Client: The site on my target, a DUF1491 family protein from Rhodospirillales, mixes greasy methionine, alanine and tryptophan side chains with charged arginines. How does a nanobody cover the nonpolar surface while keeping the polar groups satisfied?

The target sequence is: MDSVSWDEERIASHVWIMAGIRSSNQRGIPAMLRHRGEAMSGLLLLKIALLDGTARAYTQQRDLDGRLGWMGVPRDEALPEPEIEAYLERTLARDPDLWLVEVEDPQGRNPFAETALG

The starting nanobody is: QVQLVESGGGLVQAGDSLRLSCAASGLTPNIFMMGWFRQAPGREREFVASILWDDGTTYGTDSVKGRFAISRDNAKNTMYLQMNSLKPEDTAVYYCAAVELIGPFKLKAYWGQGTQVTVSS

Computed backbone of the complex, before any changes:
Amino acid sequence: MDSVSWDEERIASHVWIMAGIRSSNQRGIPAMLRHRGEAMSGLLLLKIALLDGTARAYTQQRDLDGRLGWMGVPRDEALPEPEIEAYLERTLARDPDLWLVEVEDPQGRNPFAETALG
Amino acid sequence: QVQLVESGGGLVQAGDSLRLSCAASGLTPNIFMMGWFRQAPGREREFVASILWDDGTTYGTDSVKGRFAISRDNAKNTMYLQMNSLKPEDTAVYYCAAVELIGPFKLKAYWGQGTQVTVSS
Repeated sequence: MDSVSWDEERIASHVWIMAGIRSSNQRGIPAMLRHRGEAMSGLLLLKIALLDGTARAYTQQRDLDGRLGWMGVPRDEALPEPEIEAYLERTLARDPDLWLVEVEDPQGRNPFAETALG
Repeated sequence: QVQLVESGGGLVQAGDSLRLSCAASGLTPNIFMMGWFRQAPGREREFVASILWDDGTTYGTDSVKGRFAISRDNAKNTMYLQMNSLKPEDTAVYYCAAVELIGPFKLKAYWGQGTQVTVSS
């Protein structure tokens, strides 16, 4: 638990999530924290509101090599916002250690994913 | 250049209180969080508490919950750690830290020199 640091590969969740929110807002993609998870290792549940009545959601998951990736939830597609909200509510009830961030972007960009330069 | 200078450490008895200070200079607009870590001999450095520099939201580790409080003074660019009900297991070097966002998901940490806190029984 307490082995996580601010200057290592294992950056505490509260640091990198708040960094991502700050970076997203600086880039003009509104982002806000909706639910505060476990500070050191809580994973991120991300909602992207498309501003047309639909949203996409993503969860982090580790692959077999331990690398974090993004998986579309409940399905990898834009869904009606009430359906996304119901999924998020059930998921947080089951795992309150998760962080929930909401992003508003009609283009559906995930500002927490690394982007290629250029 | 970002510089962080801790003060306020010392030798105290179990049950006593201490207040640590971290004077910060050279902070950039992209420094968004500051905090305290501690390291006892033979142990890994561990997180104690942090504070978002813009709005004052705080986070803290369970082992100090209810006993330590982190705060800031905007006018002095100084962060504090109020440590109450000190126990011998709180004995450690306490480090002030700041983190800067230098790119998408790219962070740089700055560390102070540390201040010793020793709690005797």

Consultant: We can compare each candidate with the template, meaning the best design so far. Every structure and effect on binding here is computed, a judgment from a predicted interface rather than a measurement. Edits are always in the binder, and numbering runs sequentially along each chain, with no antibody scheme.

Client: What does F32→D in CDR1 do?

Consultant: It is predicted to bind far worse. Binder F32 lies against M18, A19 and R22 on a target helix, and with aspartate the nanobody cannot be placed reliably. A short, charged side chain probably cannot replace the ring's nonpolar cover, even beside an arginine.

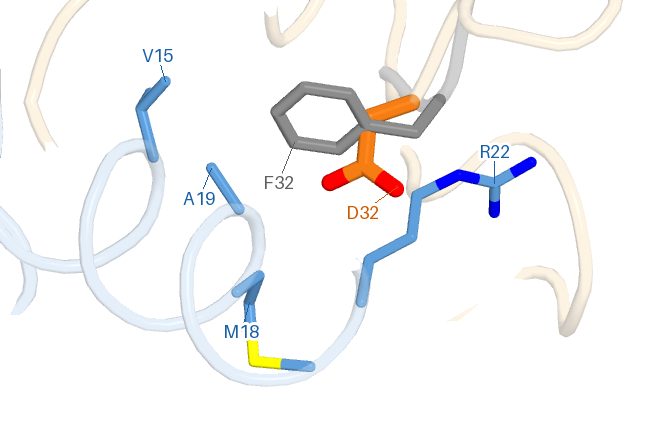
F32→D overlaid on the template's pose, with the old side chain gray, the new one orange, and target V15, M18, A19 and R22 blue. These views use one predicted model apiece and draw its polar contacts as dashes; the text follows the consensus of the predictions, so the two can differ.

Client: How about M34→I in CDR1 with L52→F in CDR2?

Consultant: The pair underperforms in silico. Binder M34 has no consistent target partner, while L52 rests on target M18. The candidate's binding geometry is uncertain, so the contacts cannot tell us which edit is responsible.

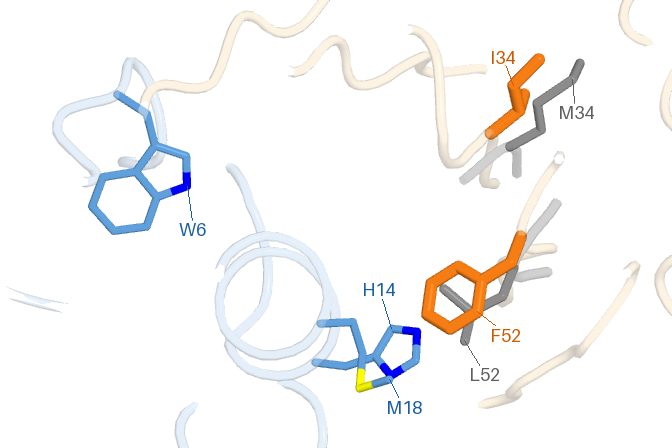
L52→F and M34→I with target W6, H14 and M18.

Client: And P29→S in CDR1 with L101→S in CDR3?

Consultant: Predicted binding is reduced. In the template, P29 grazes target R22 and L101 leans on target S23. No dependable arrangement emerges with the serines. Losing leucine's bulk or proline's rigidity could each matter.

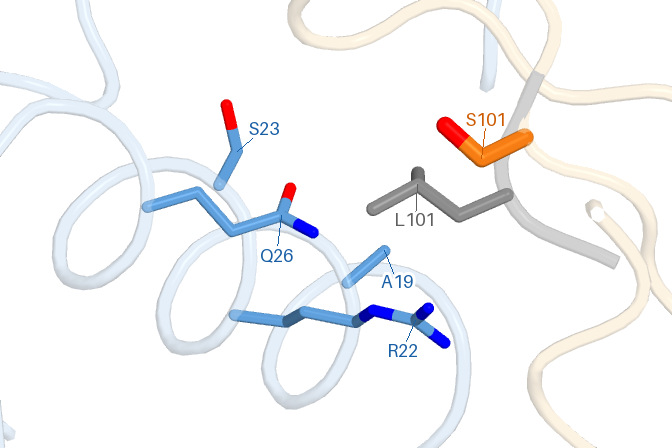
L101→S with target A19, R22, S23 and Q26.

Client: What about M34→Y with Y59→E in CDR2?

Consultant: This is expected to reduce affinity. Binder Y59 lies against target H14 and R36, whereas M34 has no regular contact to lose. Glutamate might pair with arginine in principle, but it gives up a broad aromatic face. The modelled complex is too uncertain to confirm that reading or to clear the other edit.

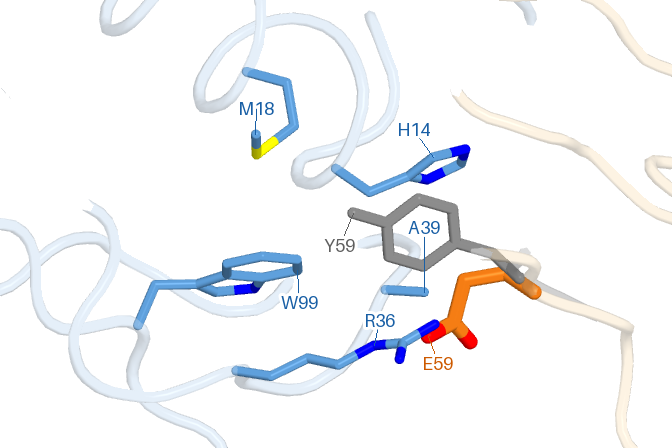
Y59→E overlaid on the template's pose, with target H14, M18, R36 and W99.

Client: What happens with L52→P alone?

Consultant: Predicted binding is essentially unchanged, so the template stays. Proline gives up leucine's contact with target M18. Elsewhere, binder T57 gains target R36 and binder F105 loses target P111. The leucine contact appears dispensable, or at least replaceable.

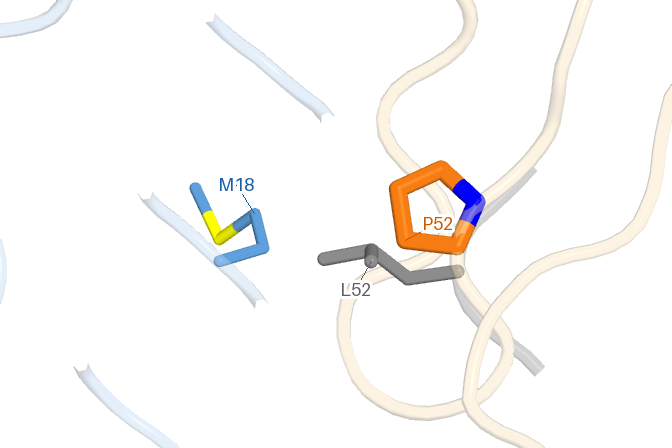
L52→P beside target M18.

Client: Suppose we combine M33→I in CDR1 and F105→G in CDR3.

Consultant: That outperforms the template in silico, and both edits carry forward. Binder M33 contacts target H14, V15 and M18, while I33 meets target W6 instead. Binder F105 sits against target G20, P111 and F112, while G105 only brushes target T115. Removing the ring may let CDR3 settle more comfortably, though neither edit is tested alone.

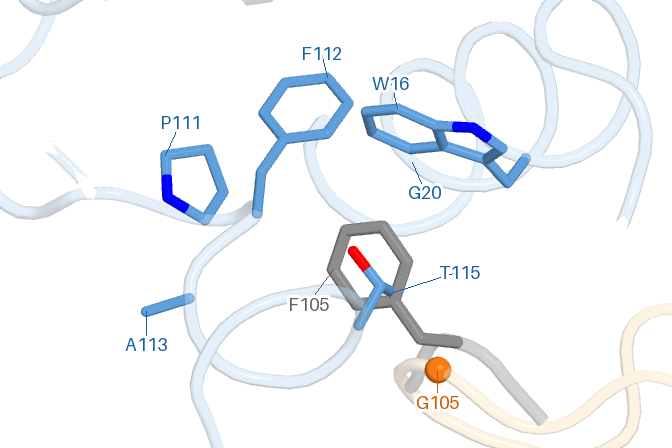
F105→G with target W16, G20, P111, F112 and T115.

Client: What does Y59→F do in CDR2?

Consultant: It is expected to enhance affinity, and it joins the template. The ring keeps target H14, R36 and W99 and adds target M18. Only a hydroxyl is removed, which suggests that this pocket does not repay the cost of taking that polar group out of water.

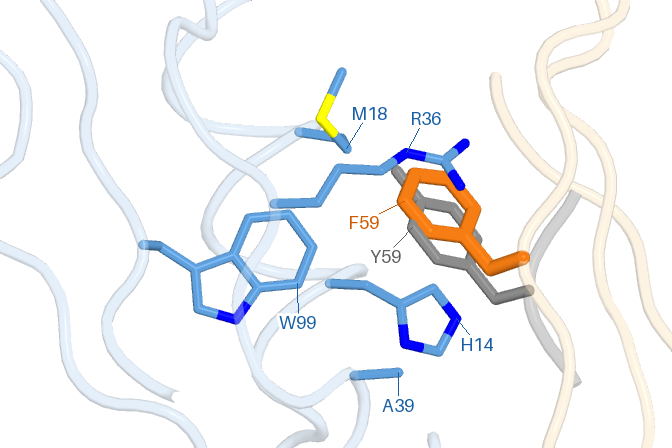
Y59→F among target H14, M18, R36, A39 and W99.

Client: And P29→S together with F59→Y?

Consultant: Predicted binding falls sharply. Serine preserves proline's backbone hydrogen bond to target R22. Tyrosine exchanges target M18 for A39, and binder L107 loses target W16. The direction fits the previous preference for phenylalanine, although the serine may contribute.

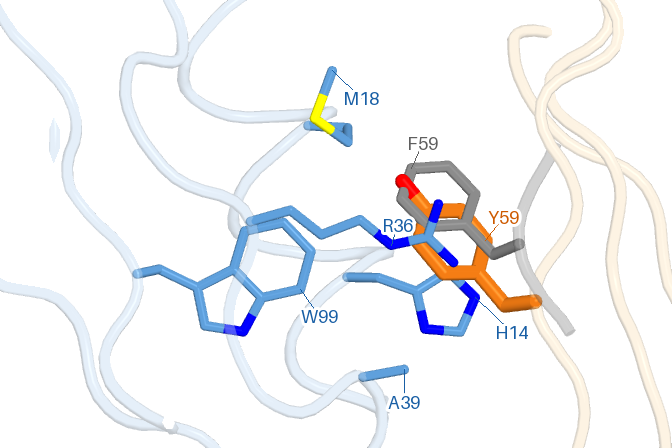
F59→Y among target H14, M18, R36, A39 and W99.

Client: How does N30→S in CDR1 fare with F59→L?

Consultant: It underperforms badly in silico. Serine loses asparagine's light touch on target R22 and Q26. Leucine reaches target H14 and A39 but not M18, R36 or W99, and binder T58 loses its backbone hydrogen bond to target R36. Being hydrophobic seems insufficient at binder position 59, where a flat ring spans more of the pocket.

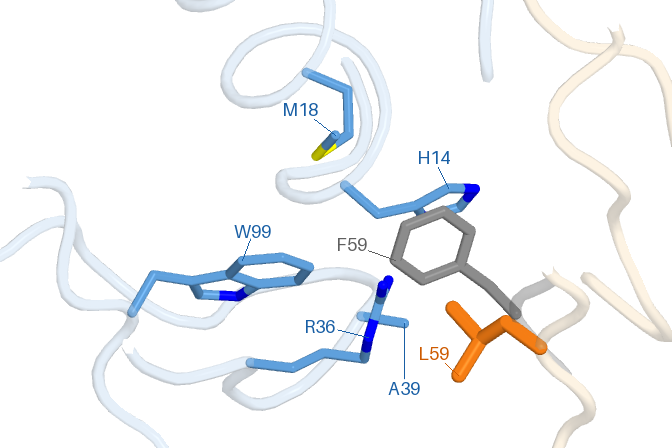
F59→L with target H14, M18, R36, A39 and W99.

Client: What about G35→A in CDR1 with F59→T?

Consultant: A large loss of affinity is predicted. Binder G35 just reaches target W6, and F59 occupies the pocket around target H14 and R36, but the candidate has no trustworthy placement. Threonine is probably too small and polar to stand in for the ring, and alanine's added methyl could also interfere.

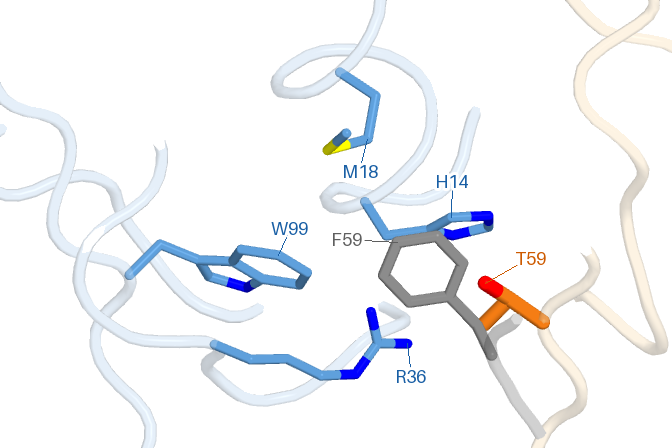
F59→T with target H14, M18, R36 and W99.

Client: Take K106→L and A109→Y, both in CDR3.

Consultant: Predicted binding is improved, and this becomes the template. Binder K106 has no stable partner, whereas L106 skims the target from S3 to W6. Binder A109 contacts target W6, whereas the larger Y109 covers target V4 and I11.

The nanobody also shifts. Target W6 leaves binder I33, F37 and S50 for L101, binder N30 hydrogen-bonds to target R22, and binder F59 gains target A39. The added nonpolar surface plausibly suits the target's N-terminal loop, but the credit belongs to the pair.

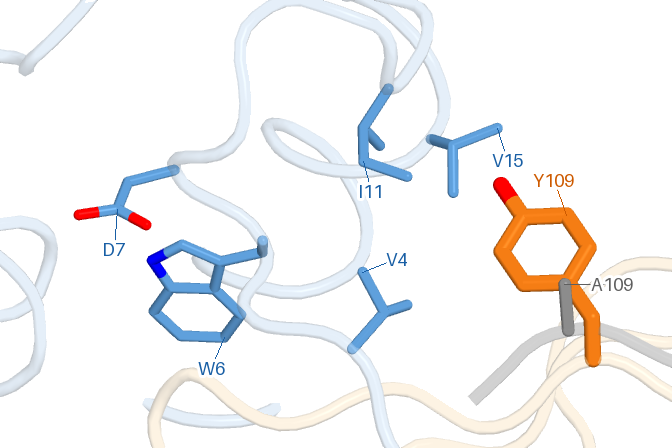
A109→Y with target V4, W6, D7, I11 and V15.

Client: What do P29→G and F32→E do in CDR1?

Consultant: Their predicted effect is strongly negative. In the template, P29 makes a backbone hydrogen bond to target R22, and F32 covers target M18, A19 and R22. The edited complex is not reliably defined. As with aspartate, an acid seems a poor substitute for that ring, and glycine may loosen the loop as well.

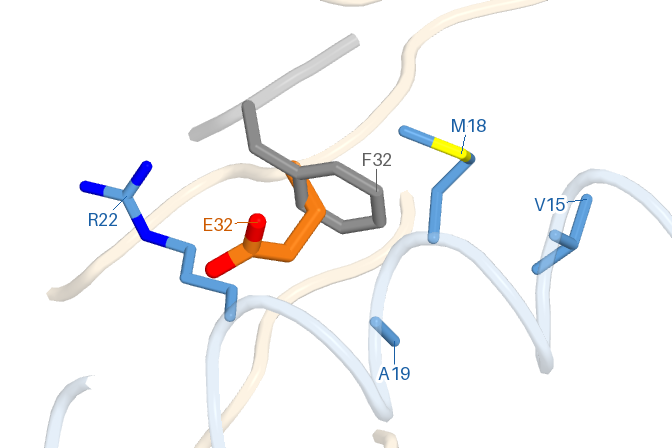
F32→E with target V15, M18, A19 and R22.

Client: And N30→S with I102→L in CDR3?

Consultant: This performs about the same in silico, and the template is kept. Serine loses the hydrogen bonds from binder N30 to target R22 and Q26. Either side chain at binder position 102 only grazes target S3, which binder L106 now contacts more fully. Those hydrogen bonds look nonessential, which points toward F59→L as the likelier problem in the earlier pairing.

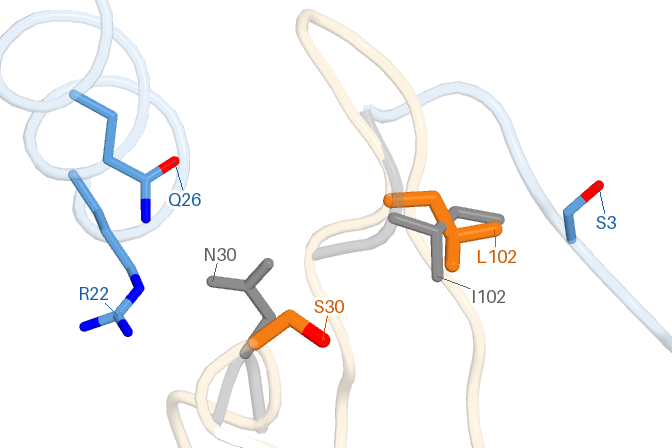
N30→S and I102→L with target S3, R22 and Q26.

Client: How about P29→S with W53→V in CDR2?

Consultant: The predicted effect is neutral, and neither edit is adopted. The hydrogen bond to target R22 survives, as it uses the backbone of binder residue 29. Neither tryptophan nor valine at binder position 53 engages the target consistently, while binder I33 gains target V15. Proline itself seems unnecessary in this setting.

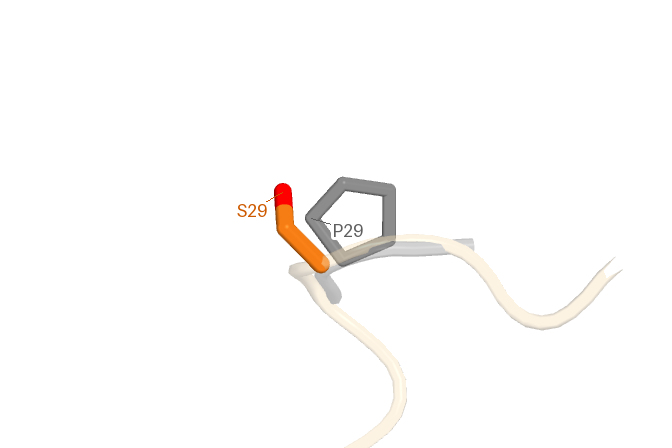
P29→S, with no target residue near enough to draw.

Client: What comes of F32→G in CDR1 with L106→F in CDR3?

Consultant: The candidate is predicted to bind much worse. Glycine strips away the ring covering target M18, A19 and R22, and phenylalanine enlarges a side chain that only skims target S3 to W6. The new contacts cannot be assigned with confidence. The second edit may matter, but every replacement of binder F32 so far accompanies a large predicted loss.

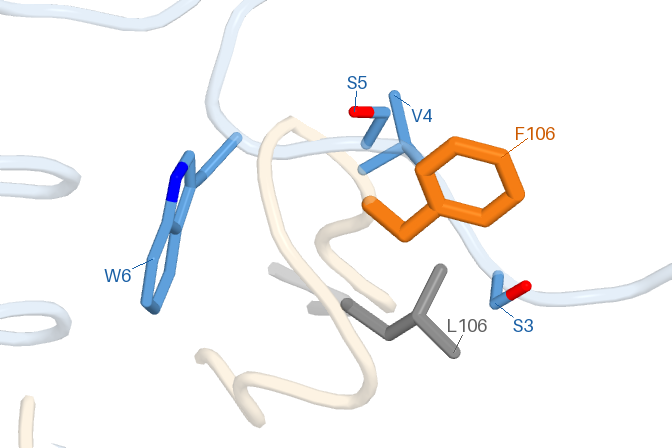
L106→F overlaid on the template's pose, with target S3, V4, S5 and W6.

Client: And L101→I with L106→V, both in CDR3?

Consultant: They are expected to reduce affinity. Binder L101 bridges target W6, R22 and S23, while I101 contacts target A19 instead. Valine still brushes target S3 to S5 but misses W6. Binder Y109 also loses target I11, and binder N30 its bond to target R22. Both new side chains branch close to the backbone, so they may lack leucine's shape or reach.

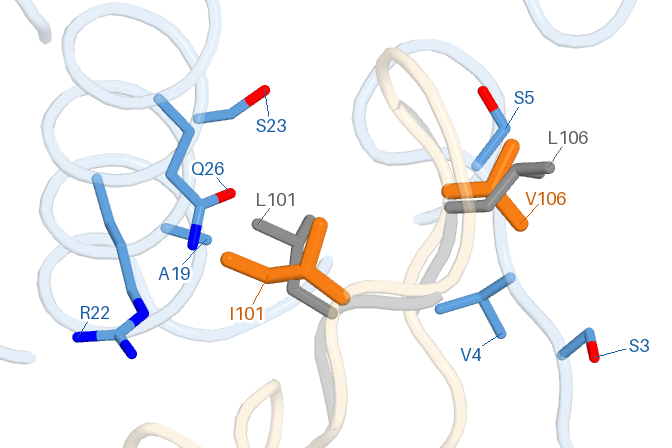
L101→I and L106→V with target S3, V4, S5, A19, R22 and S23.

Client: What about L101→K with I102→V?

Consultant: Predicted binding is greatly reduced. Of leucine's contacts, lysine retains only a faint one with target S23, and valine loses isoleucine's slight touch on target S3. The nanobody shifts, and binder P29 and N30 lose their hydrogen bonds to the target helix. New contacts from binder I33, F47 and F59 to target V15, A39 and M18, respectively, do not compensate. A charge is probably unwelcome where leucine meets target W6.

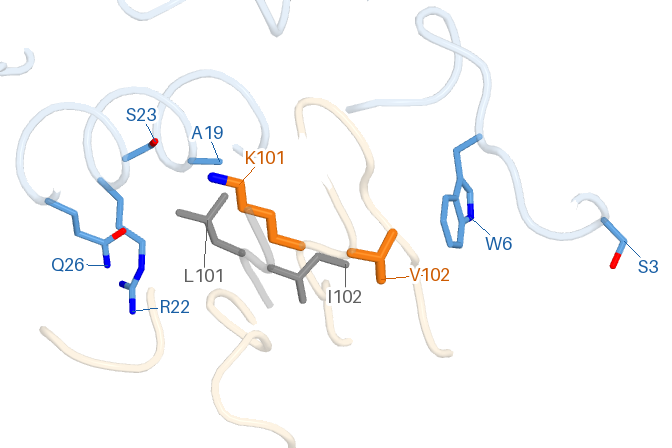
L101→K and I102→V with target S3, W6, R22 and S23.

Client: How do N30→L and I33→F fare in CDR1?

Consultant: They underperform by a wide margin in silico. Phenylalanine presses against target H14 and V15, which isoleucine only brushes. Leucine cannot make asparagine's hydrogen bonds to target R22 and Q26, and binder P29 loses its backbone bond to target R22. Since serine appears tolerated at binder position 30, losing asparagine's bonds is an incomplete explanation. The ring may displace the loop, or leucine may suit those polar neighbours poorly.

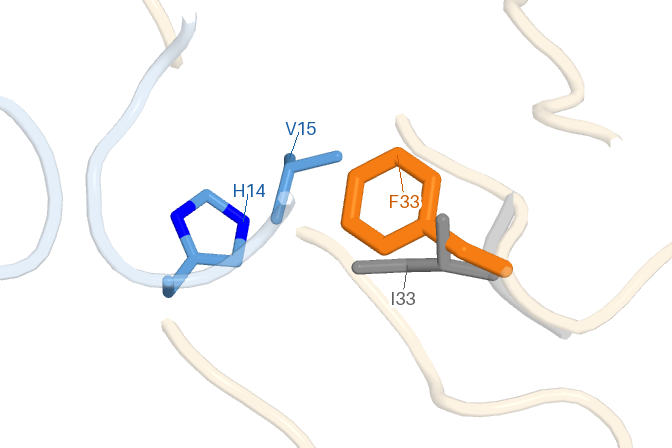
I33→F beside target H14 and V15.

Client: And L52→E in CDR2 with G105→Y in CDR3?

Consultant: Affinity is expected to drop steeply. Glutamate keeps leucine's contact with target M18 and adds a salt bridge to target R36. Tyrosine hydrogen-bonds to target R27 and lies against target E114 and T115, while binder I33 and T57 gain target V15 and R36, respectively. However, two backbone hydrogen bonds disappear, from binder G105 to target W6 and from binder T58 to target R36. These may matter more than the additions, since new polar contacts must repay the cost of shedding water.

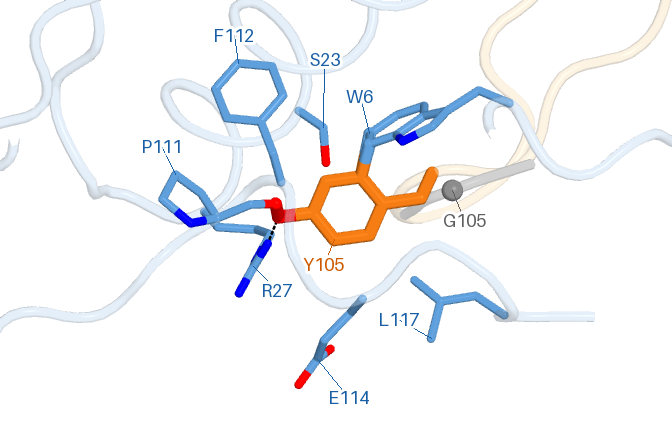
G105→Y with target W6, R27, E114 and T115.

Client: Which design comes out best overall?

Consultant: The template carrying M33→I, Y59→F, F105→G, K106→L and A109→Y. It is predicted to bind far better than the starting nanobody, and its interface is modelled with confidence.

Its sequence is: QVQLVESGGGLVQAGDSLRLSCAASGLTPNIFIMGWFRQAPGREREFVASILWDDGTTFGTDSVKGRFAISRDNAKNTMYLQMNSLKPEDTAVYYCAAVELIGPGLLKYYWGQGTQVTVSS

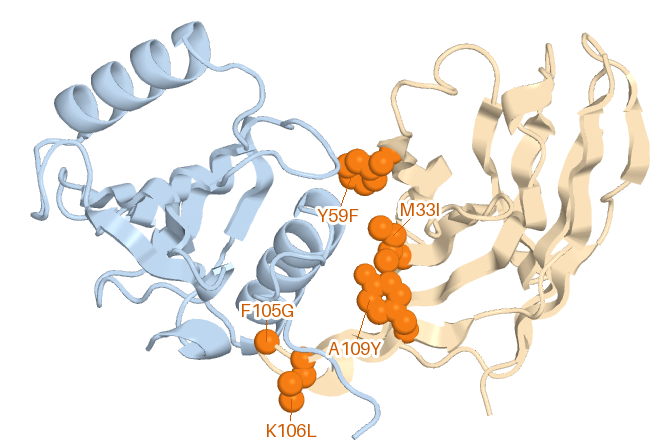
The final complex, with the target pale blue, the binder pale orange, and side chains that differ from the start as orange spheres.

Client: So what does this target want from a binder?

Consultant: The predictions favor nonpolar side chains of particular shapes. Binder F32 covers target M18, A19 and R22, and binder F59, a ring without a hydroxyl, fits among target H14, R36, A39 and W99. Single edits support both choices. Paired edits suggest keeping binder L101 against target W6, R22 and S23.

They also favor a CDR3 that follows the target's N-terminal loop. Binder G105 and L107 pair backbone to backbone with target W6 and V4, respectively, and binder Y109 covers target V4 and I11. Binder I33 and L106 accompany these gains, though their separate value is unknown.

Polar groups find partners around this core, with binder S50 bonding to target H14, D54 to target R22, and T58 to target R36, while the binder's framework F47 covers target H14 and M40. No candidate tests those positions. Binder positions 29, 30, 52, 53 and 102 each appear to tolerate at least one substitution.

The predictions argue against acids or glycine at binder position 32, nonaromatic residues at 59, and polar or beta-branched residues at 101. Bulky rings at 33 and 105 also look risky, as does adding side-chain contacts at the expense of backbone hydrogen bonds.